# Shaping a minibinder against a DUF732 protein

The starting design is a helical, 92-residue minibinder that rests against the helices of a DUF732 domain-containing protein from Mycobacteriaceae.

Target sequence: MKALAAPLGALLMLVAAGPAQADPADVDTDFLAALQAAGITYNRPDQAIVTAKMVCRFIAEGKPSPEVLDGLKERNPGLTTEHGSMFVGIAAHSYCPDQLVQNPVPAP

Starting design: SSSGEVDEEEVEELAKKIVKKLEENPLLRRRIEEFARERGMSYEEALEYARKRSRKFIRGLIEKEGRSIEKLRELFEKHEAFLYAILVLLDQ

Computed backbone of the complex, before any changes:
């Protein structure tokens, strides 16, 4: 039984709100867990998160997936196409799931 | 040696499941429909292309990284995010 482990710390907090994550922390946690499940290594989780958000910005601007992937490989020379595609997909799912089906269009 | 060898039946089965999950998600299905339109193919032809790319992706992970088909199946069942990777591969 593990229930007894939480007692003292929780009591003092009054801040019961502190541990339960807001939506942004949950998204970042899920993103990093998905990267780890994919076997994608990173030195700095904050850098991975920033990179994922940049991926979403490029997608929203209409940049083609091959260009986004090439940019990732330039910044991460050991990144394979399989891992790069997983990173882009995980990033989009985590931070911009709707962007893959957004507005058609561009300017002529 | 014997571990890491590709079982083509399991790869094909997993690829079919992945593509079925793509169809079941409205956002992902829409991307497949757009891909078909852009390439001038029928929707069913686009699904078959997605299955082909999924098999290549799965095989690559097994052969290049030694992943087990069972763990890959778990990844695609537990993490919708990996379905998005297949959409990225369609553009490659």
């Amino acid at each position: 039984m593990k229930a007894l482990a939480a007692p003292l710390g929780a009591l003092l907090m009054l801040v019961a709100a502190g541990p339960a994550q807001a939506d942004p922390a949950d998204v970042d946690t899920d993103f990093l867990a998905a990267l780890q499940a994919a076997g994608i290594t990173y030195n700095r989780p904050d850098q991975a998160i920033v990179t994922a958000k940049m991926v979403c910005r490029f997608i929203a601007e209409g940049k083609p997936s091959p260009e986004v992937l090439d940019g990732l490989k330039e910044r991460n020379p050991g990144l394979t196409t399989e891992h790069g595609s997983m990173f882009v997909g995980i990033a989009a799912h985590s931070y911009c799931p709707d962007q893959l089906v957004q507005n058609p269009v561009p300017a002529p | 040696s014997s571990s890491g060898e590709v079982d083509e039946e399991e790869v094909e089965e997993l690829a079919k499941k992945i593509v079925k999950k793509l169809e079941e998600n409205p956002l992902l299905r829409r991307r497949i429909e757009e891909f078909a339109r852009e390439r001038g193919m029928s929707y069913e032809e686009a699904l078959e292309y997605a299955r082909k790319r999924s098999r290549k992706f799965i095989r690559g992970l097994i052969e290049k990284e030694g992943r087990s088909i069972e763990k890959l199946r778990e990844l695609f069942e537990k993490h919708e995010a990996f379905l998005y990777a297949i959409l990225v591969l369609l553009d490659q």

The binder's fifth helix forms the center of the interface, laying A81, F82, Y84, A85 and V88 across a largely nonpolar target surface around M86, I90 and H93. To one side, binder helix 3 meets the target's E82 and H83. To the other, helix 2 reaches the target's V101, just before its C-terminal tail.

All structures and outcomes here are computed, not measured. Each trial alters the working design, the best binder so far, and is compared with it. Substitutions carry forward only when the variant ranks better.

## Helix 2 and the central helix

Trial 1 changes E to R at position 34 and ranks about the same. The glutamate has no stable partner, while arginine hydrogen-bonds to the backbone of the target's V101. An added bond does not necessarily make a better design.

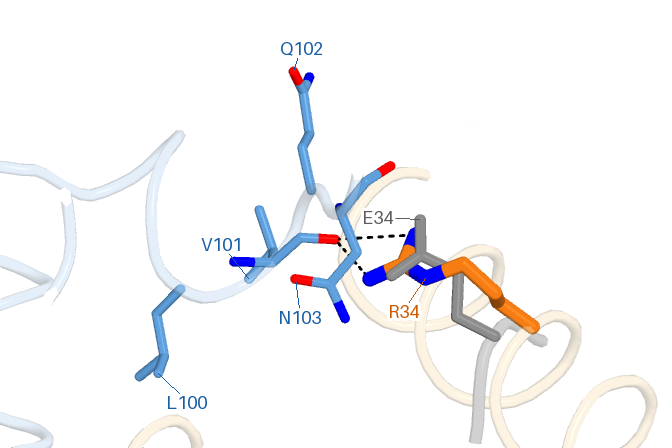
E to R at position 34, with the old side chain gray, the new one orange and target residues L100 to N103 blue. Here and below, any dashes link polar atoms that lie close in one sampled model; only those that persist from model to model count as bonds in the text.

Trial 2 combines R to F at position 30, E to Q at position 80 and D to W at position 91, and ranks worse. Position 30 loses its faint contact with the target's V101, and position 80 leaves the target's H93. Bulky tryptophan gives up aspartate's hydrogen bond to the target's S65. Any of these losses could be responsible.

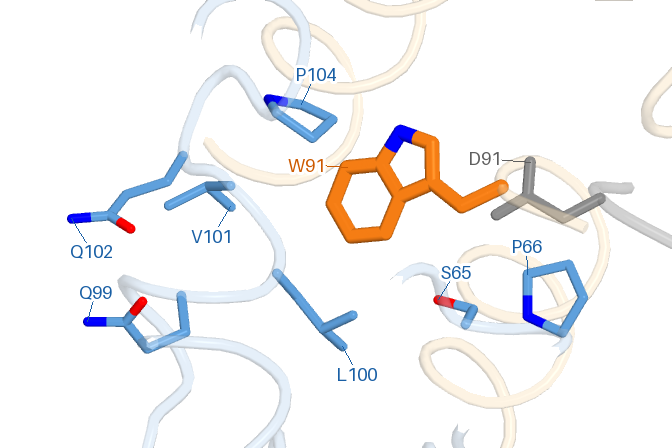
D to W at position 91, near target S65 and P66.

With A to G at position 85, trial 3 ranks better and becomes the working design. Alanine leans on the target's M86, whereas glycine only grazes it. Binder V88 now reaches target L100 and binder Q92 reaches target T81, although binder K64 loses its salt bridge to target E82. Removing the methyl group may let the central helix settle differently.

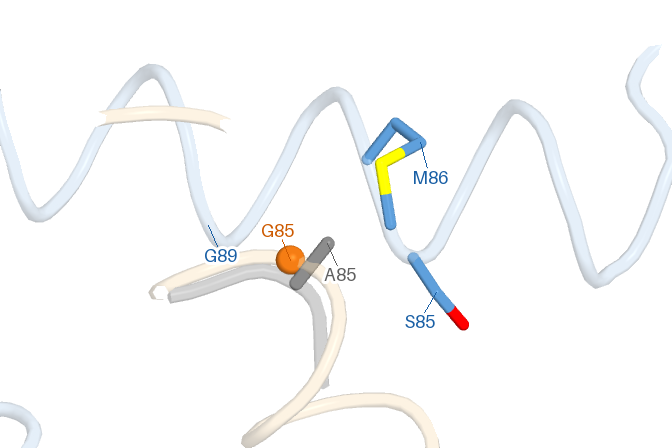
A to G at position 85, facing target S85, M86 and G89.

## The edges of the interface

Trial 4 repeats E to R at position 34 on the new working design, and the ranking is essentially unchanged. A glancing contact with the target's V101 gives way to equally light ones with its N103 and P104.

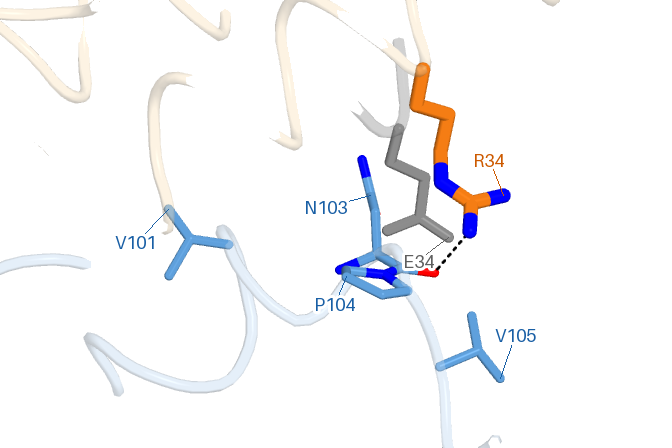
E to R at position 34, beside target V101, N103 and P104.

Changing R to K at position 30 in trial 5 also ranks about level. The positive charge remains, and the side chain brushes the target's P104 instead of Q102, suggesting a peripheral role.

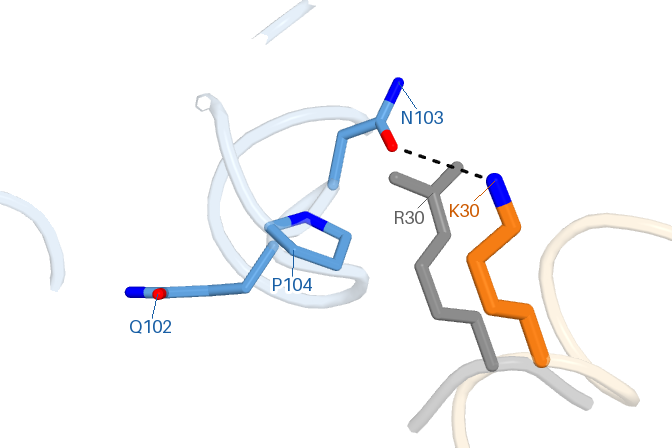
R to K at position 30, near target Q102 to P104.

Trial 6, H to Q at position 79, ranks worse. The histidine, in the loop before the central helix, lies against the target's A37, while glutamine only skims its A34. The flat ring probably covers this alanine patch better than a flexible amide does.

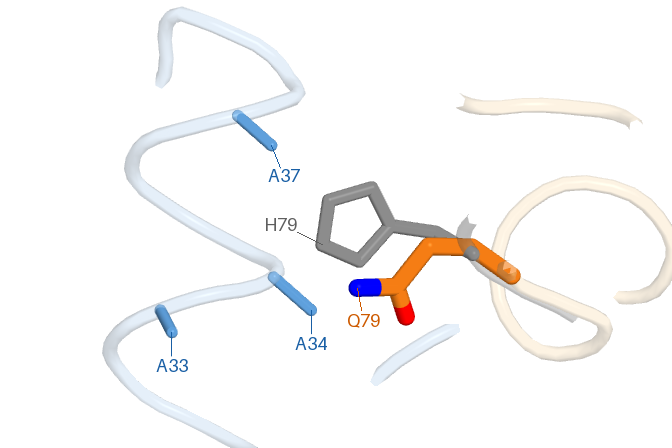
H to Q at position 79, opposite target A33, A34 and A37.

In trial 7, R to E at position 31 ranks far worse. Arginine rests on the target's V101, which the shorter glutamate hardly reaches. Both lost length and reversed charge may matter.

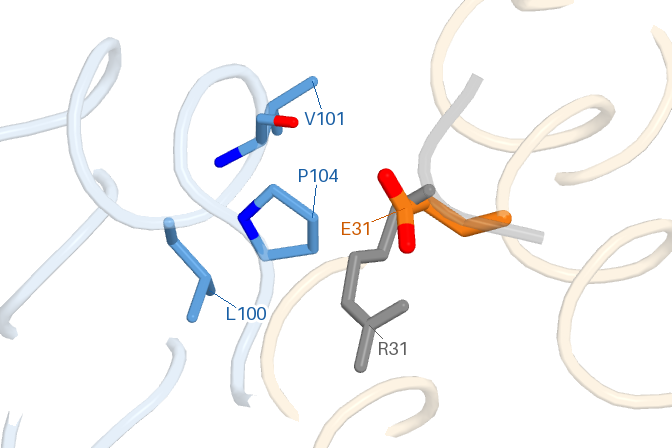
R to E at position 31, with target L100, V101 and P104.

Trial 8 changes E to F at position 65 and ranks far worse. This helix 3 glutamate hydrogen-bonds to the target's H83. Phenylalanine still touches the histidine but cannot form that bond, so the site appears to prefer a polar partner.

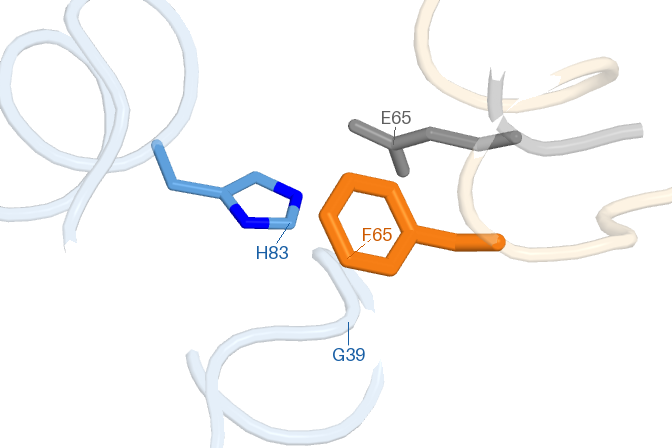
E to F at position 65, beside target G39 and H83.

## The central helix and its neighbors

A to K at position 81, in trial 9, ranks far worse. Alanine fits against the target's I90 and H93, and lysine extends to its D30, A34 and S94 as well. Further along the helix, however, binder V88 loses target L100 and binder D91 loses its bond to target S65. A long, charged side chain may wedge the helix out of place.

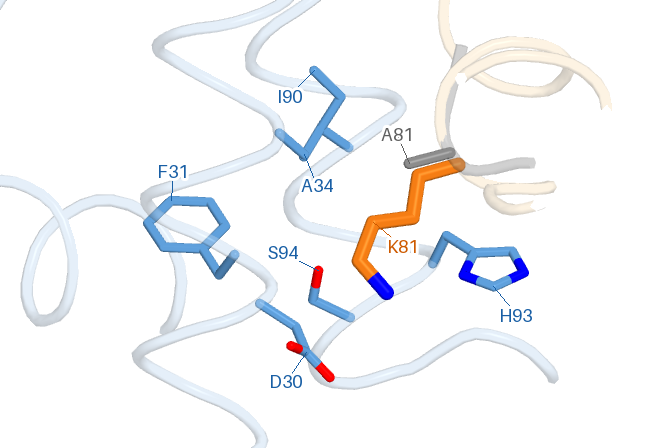
A to K at position 81, among target D30, A34, I90 and H93.

Trial 10 brings together L to E at position 27, I to L at position 86 and L to I at position 87, and ranks far worse. Position 27 now sets a charge against the target's nonpolar V101, position 86 engages target M86 more fully, and position 87 loses its light touch on V101. Binder E80 also loses its hydrogen bond to target H93. The cost cannot be assigned to any single substitution.

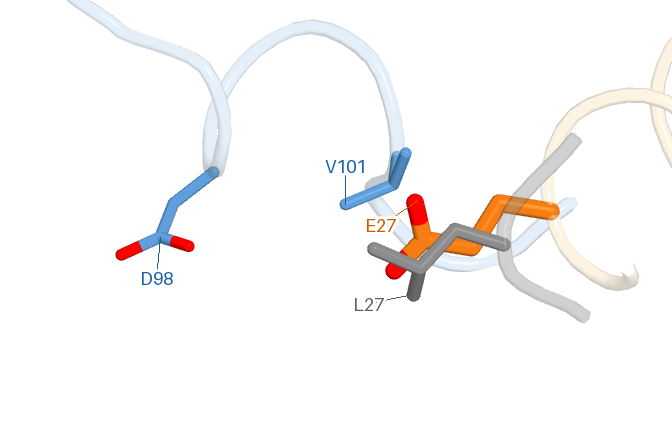
L to E at position 27, near target D98 and V101.

Trial 11 changes F to A at position 82 and ranks better, so the alanine is kept. Phenylalanine covers the target's A37, A38 and I90, while alanine only grazes its M86 and I90. Other binder residues gain contact: E65 with target H83, L75 with target A38 and H79 with target A33. The ring may have been holding the surfaces apart.

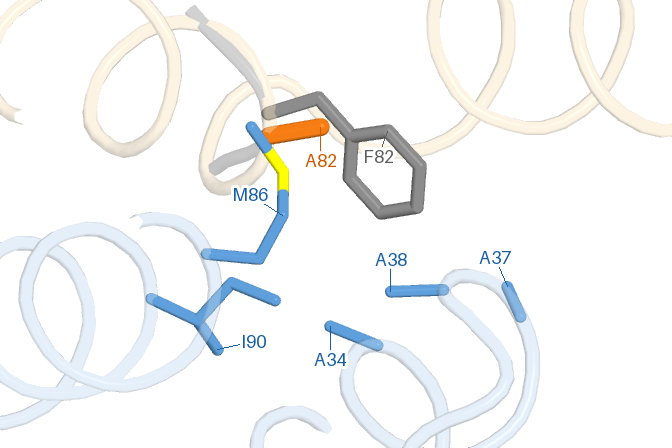
F to A at position 82, facing target A37, A38, M86 and I90.

Together, E to Y at position 80, A to V at position 82 and Y to S at position 84 rank far worse in trial 12. Position 80 loses its hydrogen bond to the target's H93, while valine sits more firmly on target M86 and I90. Serine keeps target G89 but cannot span H93, P97 and L100 as tyrosine does. That uncovered surface is a plausible cause, though it is not tested separately.

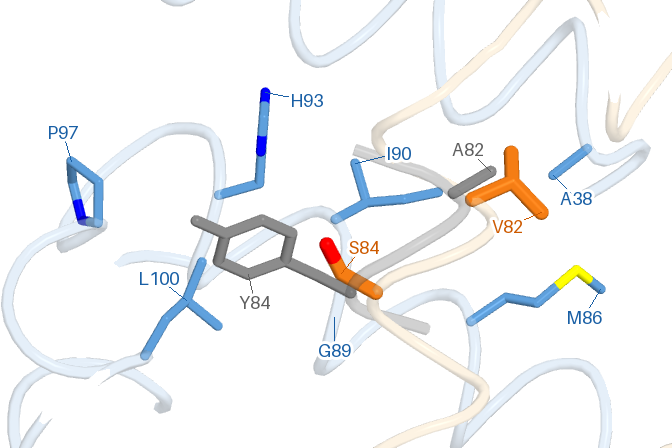
Y to S at position 84 and A to V at position 82, with target M86, I90, H93 and L100.

In trial 13, F to N at position 57 ranks far worse. The helix 3 phenylalanine touches the target's E82 and M86, but asparagine retains only E82. Methionine pairs well with aromatic rings, and a small polar amide is probably a poor replacement.

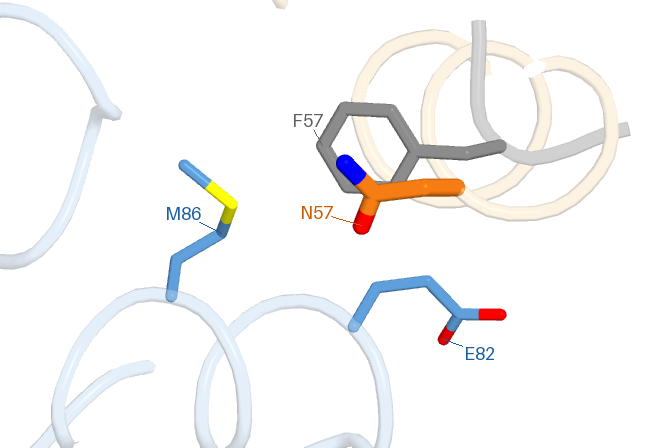
F to N at position 57, against target E82 and M86.

## Helix 2 and the target's tail

Trial 14 returns to E to R at position 34 and ranks about the same. Where glutamate makes no lasting contact, arginine now hydrogen-bonds to the backbone of the target's N103.

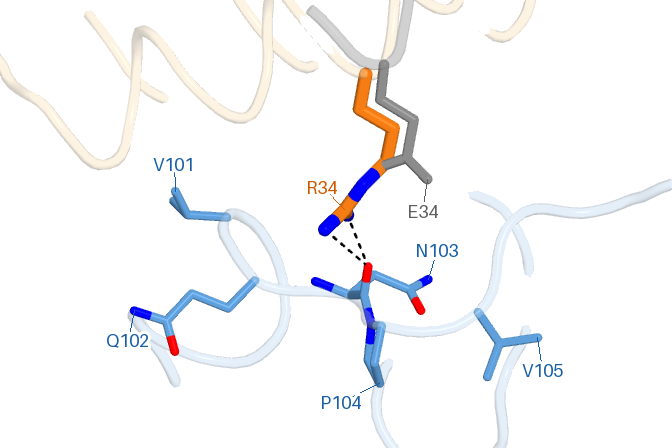
E to R at position 34, alongside target V101 to V105.

Trial 15 joins E to R at position 34 with F to A at position 35 and H to Q at position 79, and ranks better. All three carry forward. Positions 34 and 35, previously without stable contacts, both meet the target's V105, and R34 bonds to the target backbone at V101, Q102 and N103. Binder R31 adds backbone bonds to target N103 and P104. Position 79 keeps target A34 but loses A33 and A37.

Removing the phenylalanine may make room for the tail to lie along the arginines, which are well suited to bonding with backbone carbonyls. That substitution is never tried alone, however, so the gain belongs to the combination.

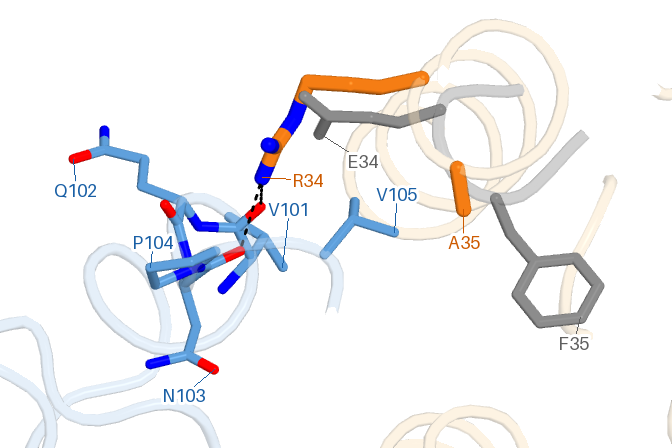
E to R at position 34 and F to A at position 35, with target V101 to V105.

## Helix 4, the loops and the ends of the central helix

Trial 16, F to L at position 76, ranks far worse. Neither residue has a stable target contact, so direct interactions do not explain the result. Binder R31 loses its hold on the target's V101, N103 and P104, hinting that the ring supports the binder's shape.

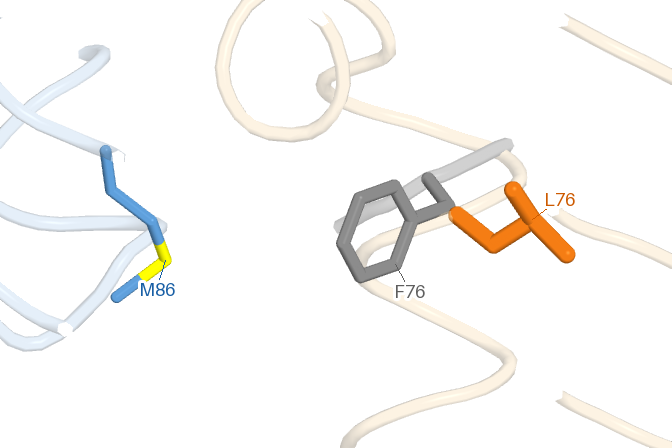
F to L at position 76, with target M86.

Trial 17 makes three substitutions, R to Y at position 67, E to D at position 80 and Q to H at position 92, and ranks far worse. In the working design, R67 bonds to the backbone of target A38, E80 bonds to target H93, and Q92 nestles against target P66, L69 and T81. The variant cannot be placed reliably on the target, so its contacts are unknown.

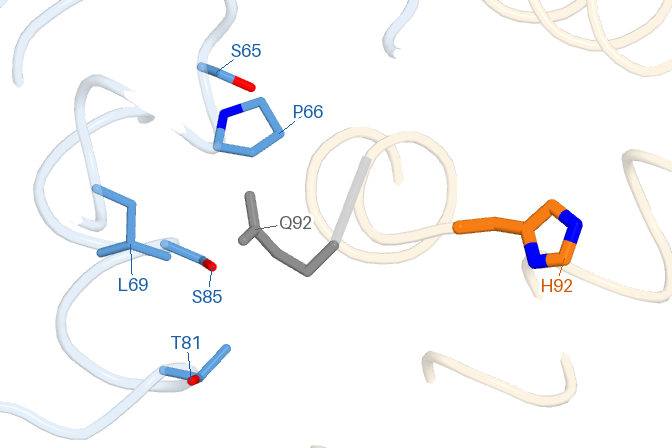
Q to H at position 92, overlaid on the working design's pose near target P66, L69 and T81.

In trial 18, R to L at position 67, Q to E at position 79 and A to S at position 81 rank far worse. Leucine touches the target's A38 but cannot supply arginine's hydrogen bond, and position 79 loosens from target A34. Serine keeps alanine's contacts while bringing a hydroxyl beside the target's nonpolar I90. Each could contribute.

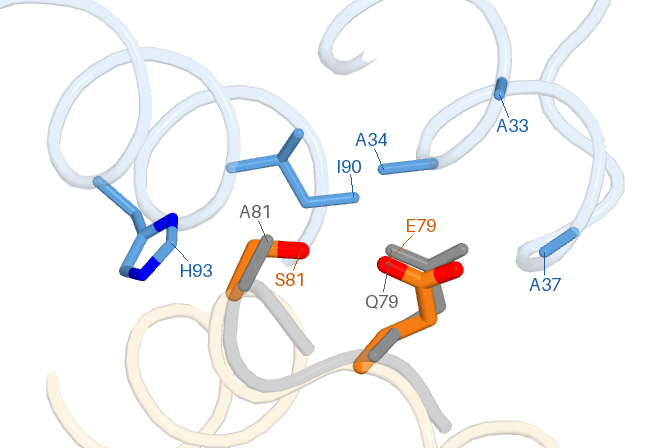
A to S at position 81 and Q to E at position 79, near target A34, I90 and H93.

Trial 19 changes E to N at position 80 and ranks far worse. Glutamate lies against the target's H93 and hydrogen-bonds to it, whereas the variant has no dependable modelled placement. Asparagine is shorter and neutral, so reach, charge or both may matter.

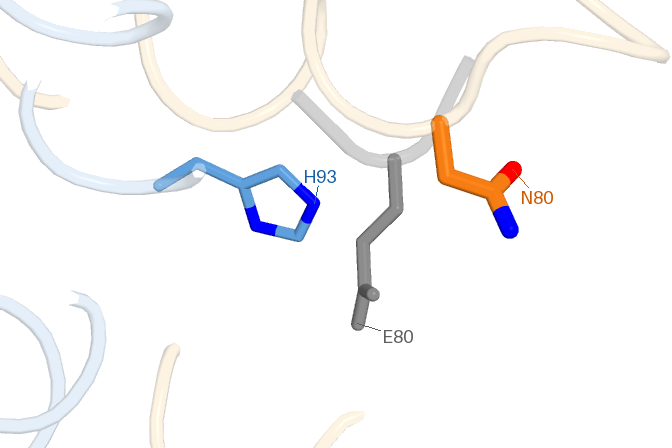
E to N at position 80, beside target H93.

## The whole interface

The best design comes from trial 15 and ranks far better than the start, with a confidently predicted interface. It carries E to R at position 34, F to A at position 35, H to Q at position 79, F to A at position 82 and A to G at position 85.

Final design: SSSGEVDEEEVEELAKKIVKKLEENPLLRRRIERAARERGMSYEEALEYARKRSRKFIRGLIEKEGRSIEKLRELFEKQEAALYGILVLLDQ

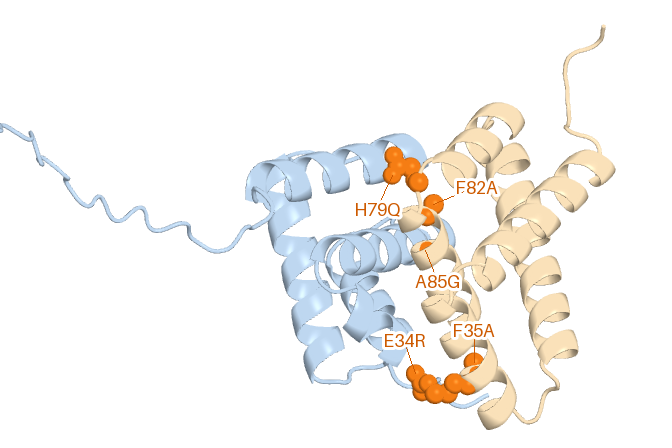
The final complex, with the target pale blue, the binder pale orange and side chains that differ from the start as orange spheres.

The predictions favor a central helix with small residues facing the target around M86 and I90: alanine at binder positions 81 and 82, and glycine at 85. Around them, they favor aromatic rings at 57, against target M86, and at 76, where the role may be structural. Binder Y84, spanning target H93 to L100, probably belongs in this group too.

At the edges, the favored polar partners are glutamates at binder positions 65 and 80 for the target's H83 and H93, and arginine at 31 for its tail. Arginine at 34 with alanine at 35, and arginine at 67 for the target's A38 backbone, have support only from combined substitutions.

The changes to avoid are a long, charged residue at 81, an acid at 31, smaller replacements for the rings at 57 and 76, and loss of either histidine-facing glutamate. For predicted binding to this target, how well a side chain lets its neighbors fit appears to matter as much as what it touches itself.